Side-chain swaps in a nanobody against an ABM domain-containing protein

The target was an ABM domain-containing protein from Alphaproteobacteria.

Target sequence: MANNKPKLFLFAVIQVKPEYFSAAKAALDEIIQPTLQEPGCHVFSAFVSKDRSDTLHLFECFENEDALNAHYAQDYTTSVFKKYETWLSAPVEVTKMYASSQVSWEQFHA

Starting nanobody, numbered sequentially along the chain: EVQLVESGGGVVQPGGSLRLSCAASGFTIREANLYWYRQAAGIERELIASIILYVIAEYVKSVKGRFTISRDNSENTMYLQMNSLRAEDTGLYYCATSDIPDVDPENISHWGQGTLVTVSS

Here is the predicted structure of the unmutated complex.
């Protein structure tokens, strides 16, 4: 394992047509557990906006770009994105990041 | 036969806009990962915008907020809307496709011929 390299973090913003929001959230929810079981996935967390009913947010962490590509290649990921093609009001906005400093992450249960 | 044909390049003043088109034949654009690359004189081709996985659009920092990649599945065509053009945007613009979401030029399945964009006063 190449633990010396920085992990790849992502924020994703998913803007959904209002009439499809419940379906889009449900489709995303179904892939959370399979994604978390991927060897290269460290974080895959979904959020709804506090003040808006049409937006989903993701905070994600993958081992590296290869791990992210492996996630994108999964049948369950591709199936969700095919549905999203007609359900979203804008393309998914992805921001890729590395941690700005050396920090330790502790999980908690929300 | 798979073909990608770019059009819409030309000469424009700084601050102007252009819309590039890339018409695809021989395959269905919806099922492909889609890219725009540009090449300035003396420089290797660089990725500037992509649509992967049907819905994920990504841009390099130098064009984000100014350029928009899109597609029209009914016309089997992808587009690059370029706004607020700058002199450094001058170059040859290529559309490209891949079967997997990989930005390495060696893994690109098909390239267009290129369309020239010149931004000058």

Every structure here, and every verdict on whether a swap strengthened, weakened or maintained binding, came from calculation rather than measurement.

The first candidate, V103T in the binder's CDR3, left predicted affinity about the same. Neither valine nor the similarly sized threonine kept up any contact with the target, so the added hydroxyl apparently had no partner. The starting sequence remained the best design so far.

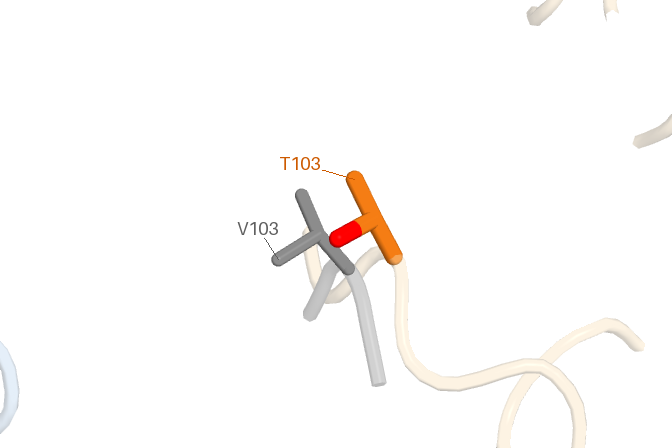
V103T, with the old side chain gray and the new one orange; target residues, otherwise blue, are too distant to be drawn. Here and below, any dashes link polar atoms that lie close in one sampled model; the text goes by what most predictions agree on, which may be fewer bonds.

Y54N, in CDR2, was disfavored by the calculation. The tyrosine had rested against F81 and K82 on a target helix, and with asparagine the binder could not be placed reliably. A short amide is probably a poor substitute for a ring that can cover both a phenylalanine and the hydrocarbon part of a lysine.

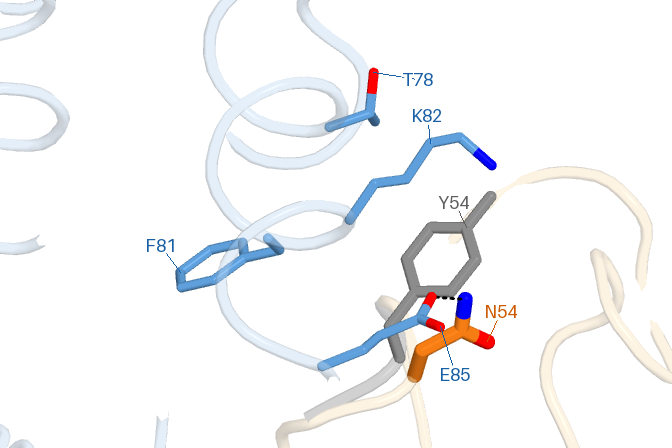
Y54N beside target residues T78, F81, K82 and E85.

Predicted affinity increased with E58Y, also in CDR2. The glutamate had only grazed the target's V94 and K96, and the tyrosine only grazed V94, which explains little. Elsewhere, binder Y54 gained packing against target E85, while binder D102 formed a hydrogen bond to target N69 but also approached the like-charged E65. The benefit may therefore have been indirect. E58Y was carried forward.

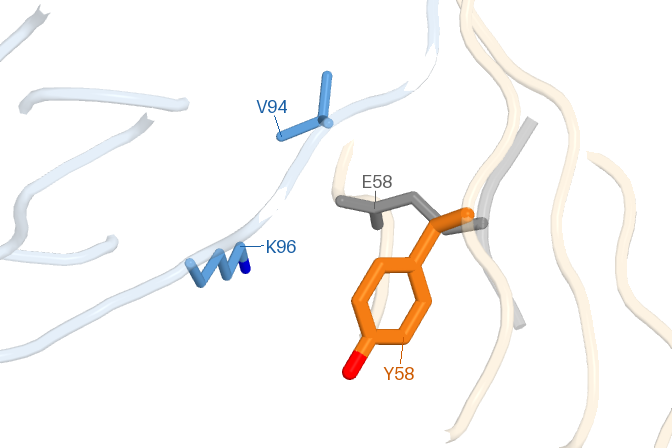
E58Y with the target's V94 and K96.

On that background, Y54L lowered predicted affinity. Leucine still met target F81 and K82 but did not reach E85. Binder I52 also lost its contact with target Y72, as did binder D102 with target N69. Hydrophobic character alone seemed insufficient to replace the longer, flatter tyrosine.

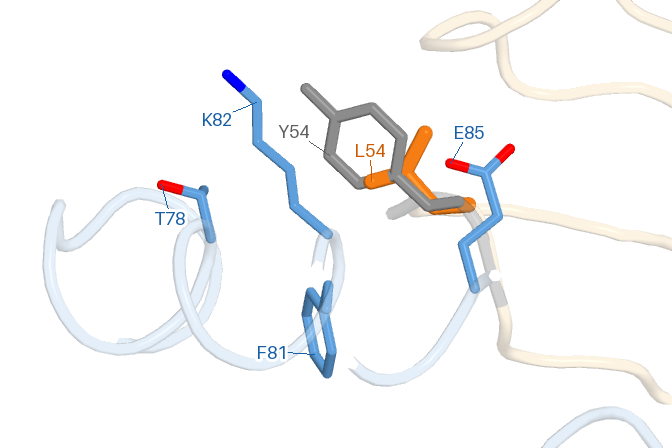
Y54L next to target residues T78, F81, K82 and E85.

The CDR3 swap D102G made little difference to the calculation and was not kept. The aspartate had a hydrogen bond to target N69 and a salt bridge to K96, but sat near the negative E65. Glycine merely brushed N69. Meanwhile, binder Y58 settled against target K96, and binder D104 was no longer close to E65. Lost attraction and relieved repulsion may have roughly cancelled.

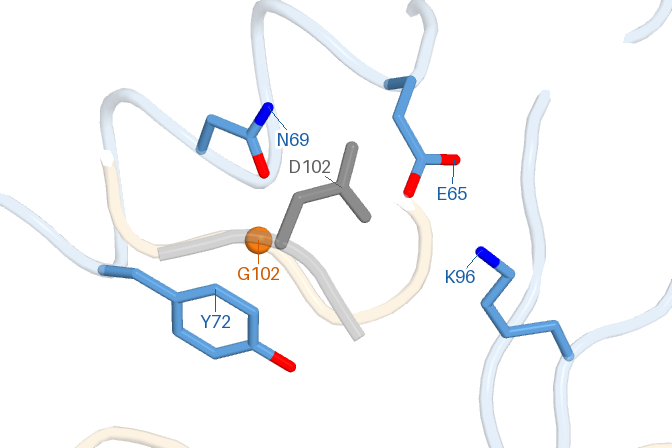
D102G among the target's E65, N69, Y72 and K96.

Y59K, in CDR2, decreased predicted affinity sharply. The tyrosine had made only glancing contact with target E93, yet the lysine variant had no dependable binding arrangement. The contacts do not explain this, though the ring may have supported the nanobody's own structure.

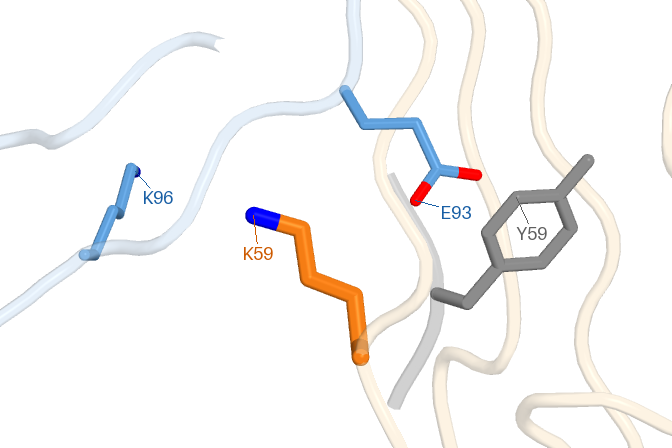
Y59K laid onto the earlier design's pose, with target E93 and K96.

The calculation strongly disfavored Y54A. Alanine removed the ring that had lain against target F81, K82 and E85, and the modelled complex became uncertain. Together with the asparagine and leucine results, this suggested that the position needed a large side chain with a broad packing face.

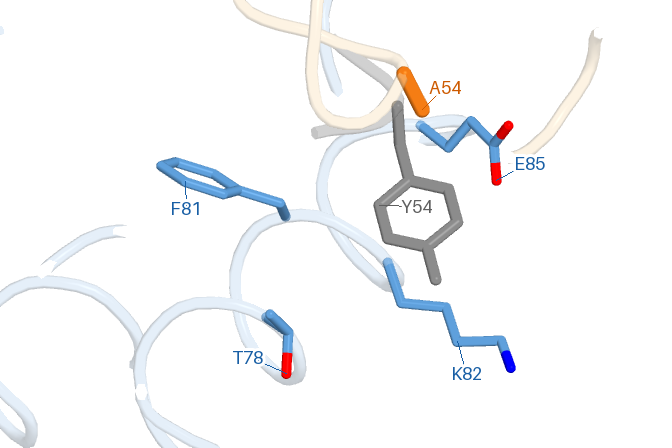
Y54A with target residues T78, F81, K82 and E85.

With I56G, predicted affinity fell steeply. This CDR2 isoleucine had touched the target's Y72, F81 and V94, spanning helix and strand residues. Glycine has no side chain to fill that hydrophobic space, which may be why no convincing complex emerged.

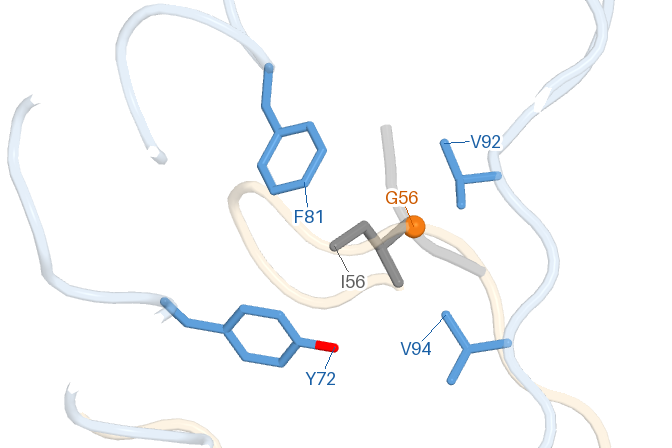
I56G laid onto the earlier design's pose, with target Y72, F81, V92 and V94.

R30W, in CDR1, was disfavored by the calculation. Arginine had formed a salt bridge with target E85. Tryptophan still lay against E85 and hydrogen-bonded to it, but a neutral donor probably could not replace the charge pairing. Contacts from binder Y54 to target E85 and from binder D102 to target N69 disappeared as well.

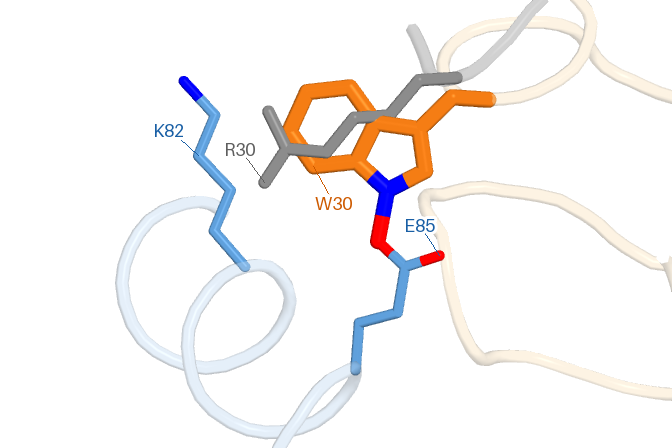
R30W near the target's K82 and E85.

Predicted affinity held steady with L53Y in CDR2. Tyrosine preserved the leucine's contacts with target Y72 and F81 and added A73, while binder D102 lost both its hold on target N69 and its unfavorable closeness to E65. The site seemed to have room for a ring without rewarding it, and leucine stayed.

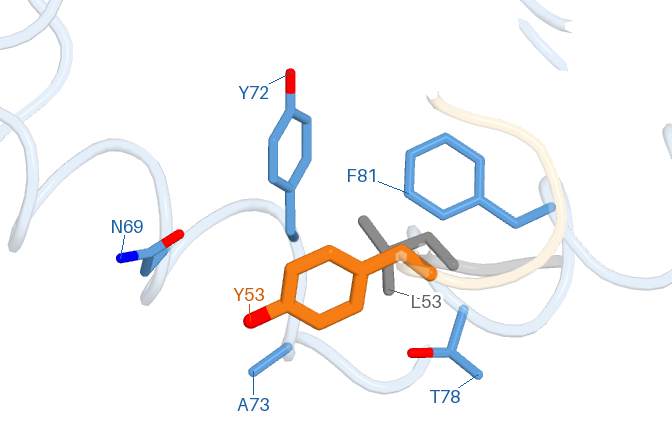
L53Y among target residues N69, Y72, A73, T78 and F81.

V55F, in the same loop, caused a large decrease in predicted affinity. Valine had nestled among the target's F81, Y84, E85, L88 and V92, with its backbone hydrogen-bonded to the backbone of V92. The phenylalanine variant could not be positioned with confidence. Its ring was probably too bulky for the pocket, and pushing the loop outward would also endanger that backbone bond.

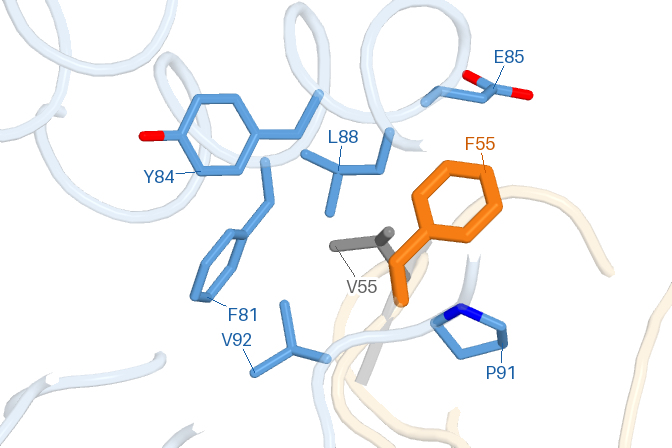
V55F with the target's F81, Y84, E85, L88, P91 and V92.

The calculation favored P101K in CDR3. Proline had leaned on target Y72, whereas lysine lay along A73 and T78 and formed a salt bridge with D75. Binder E31 also gained a salt bridge to target K82, and binder V103 came into contact with target N69 and Y72. These gains apparently outweighed some lost packing by binder I52, Y54 and I56. E58Y + P101K became the best design so far.

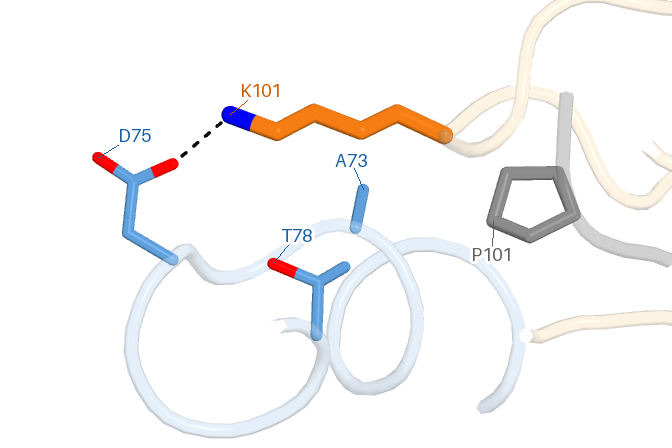
P101K, with the old binder laid onto the new pose, beside target A73, D75 and T78.

K101N then reduced predicted affinity. The shorter, uncharged asparagine only skimmed target A73 and T78 and made no salt bridge with D75, and binder I56 lost contact with target V92. Since packing and charge went together, this candidate could not show which mattered more.

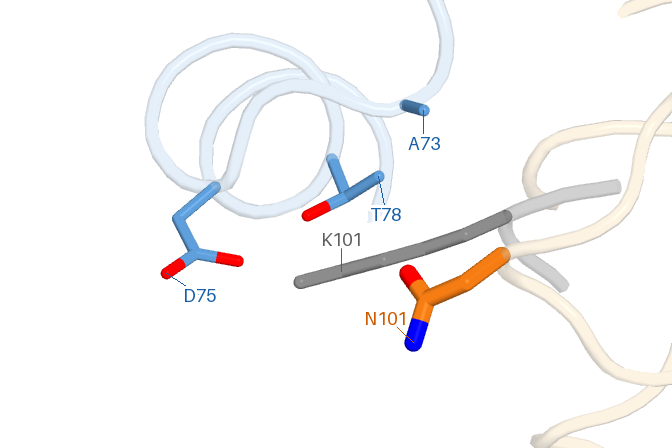
K101N with target residues A73, D75 and T78.

A57I, in CDR2, was neutral in the calculation. Both side chains sat against P91 in a target loop, and the extra bulk of isoleucine found no further partner. Alanine was retained.

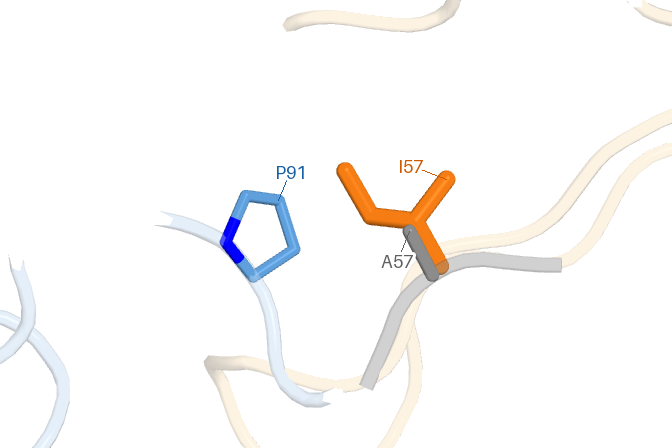
A57I next to the target's P91.

Predicted affinity decreased with K101Y. Tyrosine kept the lysine's packing against target A73 and T78 but offered D75 a hydrogen bond in place of the salt bridge. Read alongside K101N, this pointed to the positive charge as an important part of lysine's contribution.

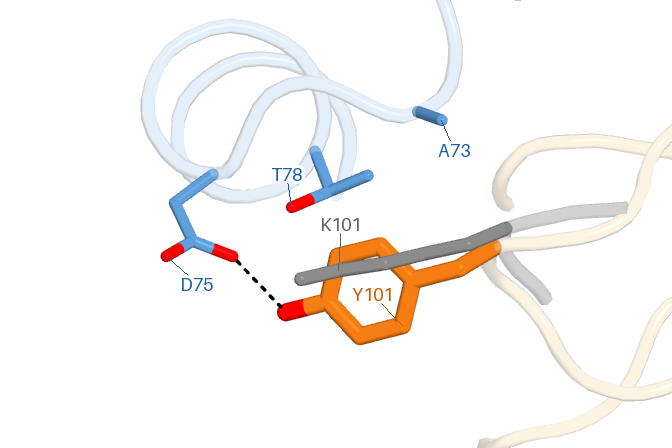
K101Y beside the target's A73, D75 and T78.

V103T, this time made on E58Y + P101K, was favored by the calculation. Valine now lay against target N69 and Y72, and threonine kept the Y72 contact while hydrogen-bonding to N69. That seemed to outweigh a new approach of binder D104 to the like-charged target D66. The same swap had been neutral in the starting design, probably because position 103 had not yet engaged the target, so a neutral swap can be worth revisiting once its surroundings change. V103T was carried forward.

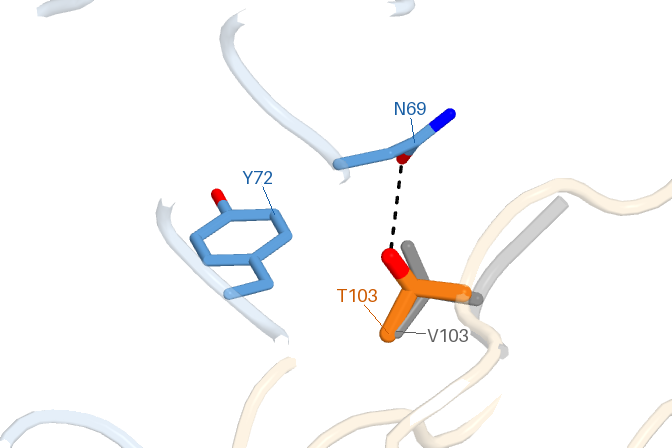
V103T with target residues N69 and Y72.

The reversion Y58E left predicted affinity essentially unchanged. Tyrosine by now had no persistent target contact, and glutamate only lightly touched target V94 and K96. The earlier advantage of tyrosine may have depended on the old CDR3 arrangement. With nothing gained by reverting, Y58 stayed.

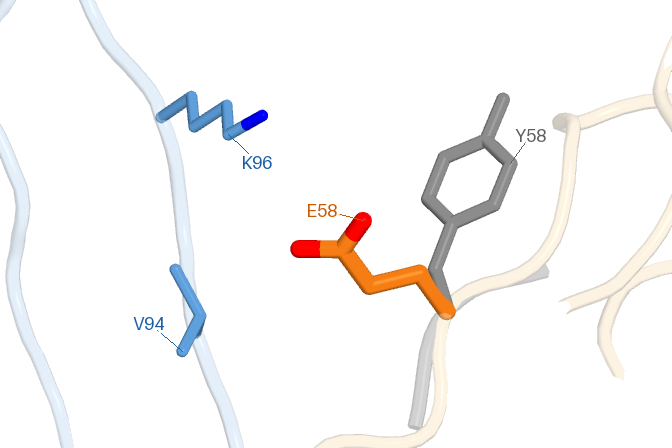
Y58E near the target's V94 and K96.

The best design overall was E58Y + P101K + V103T, with a confidently modelled interface and a predicted affinity far above that of the start.

Its sequence: EVQLVESGGGVVQPGGSLRLSCAASGFTIREANLYWYRQAAGIERELIASIILYVIAYYVKSVKGRFTISRDNSENTMYLQMNSLRAEDTGLYYCATSDIKDTDPENISHWGQGTLVTVSS

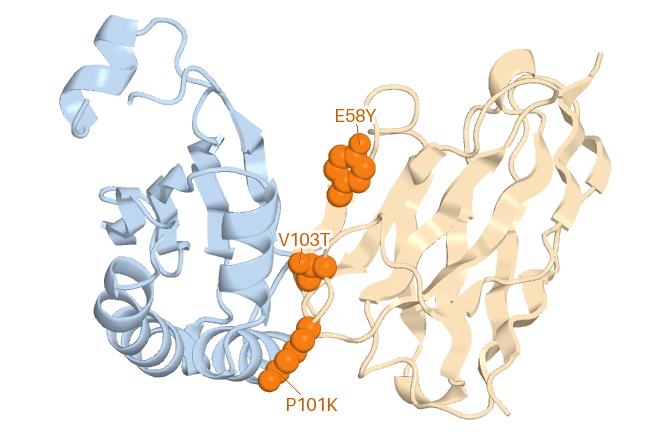
The whole complex, with the target pale blue, the binder pale orange and the side chains of E58Y + P101K + V103T as orange spheres.

Against this target, the predictions favored a hydrophobic CDR2, from I52 to A57, covering the surface around target Y72, F81 and V92. Within that stretch they preferred a large aromatic at 54, a compact valine at 55 with its backbone paired to target V92, and a substantial aliphatic side chain at 56. Binder positions 53 and 57 accepted larger residues without benefit.

Around that core, the calculation favored matched polar partners: positive charges at binder positions 30 and 101 for target E85 and D75, and a small hydroxyl side chain at 103 once it could reach target N69. In the best model, framework residues R71 and N73 also held target E85, and binder E31 paired with target K82, although none of those three binder positions was varied. The predictions argued against shrinking binder Y54 or I56, putting a bulky ring at 55, neutralizing R30 or K101, and replacing Y59 with lysine, however peripheral that tyrosine looked.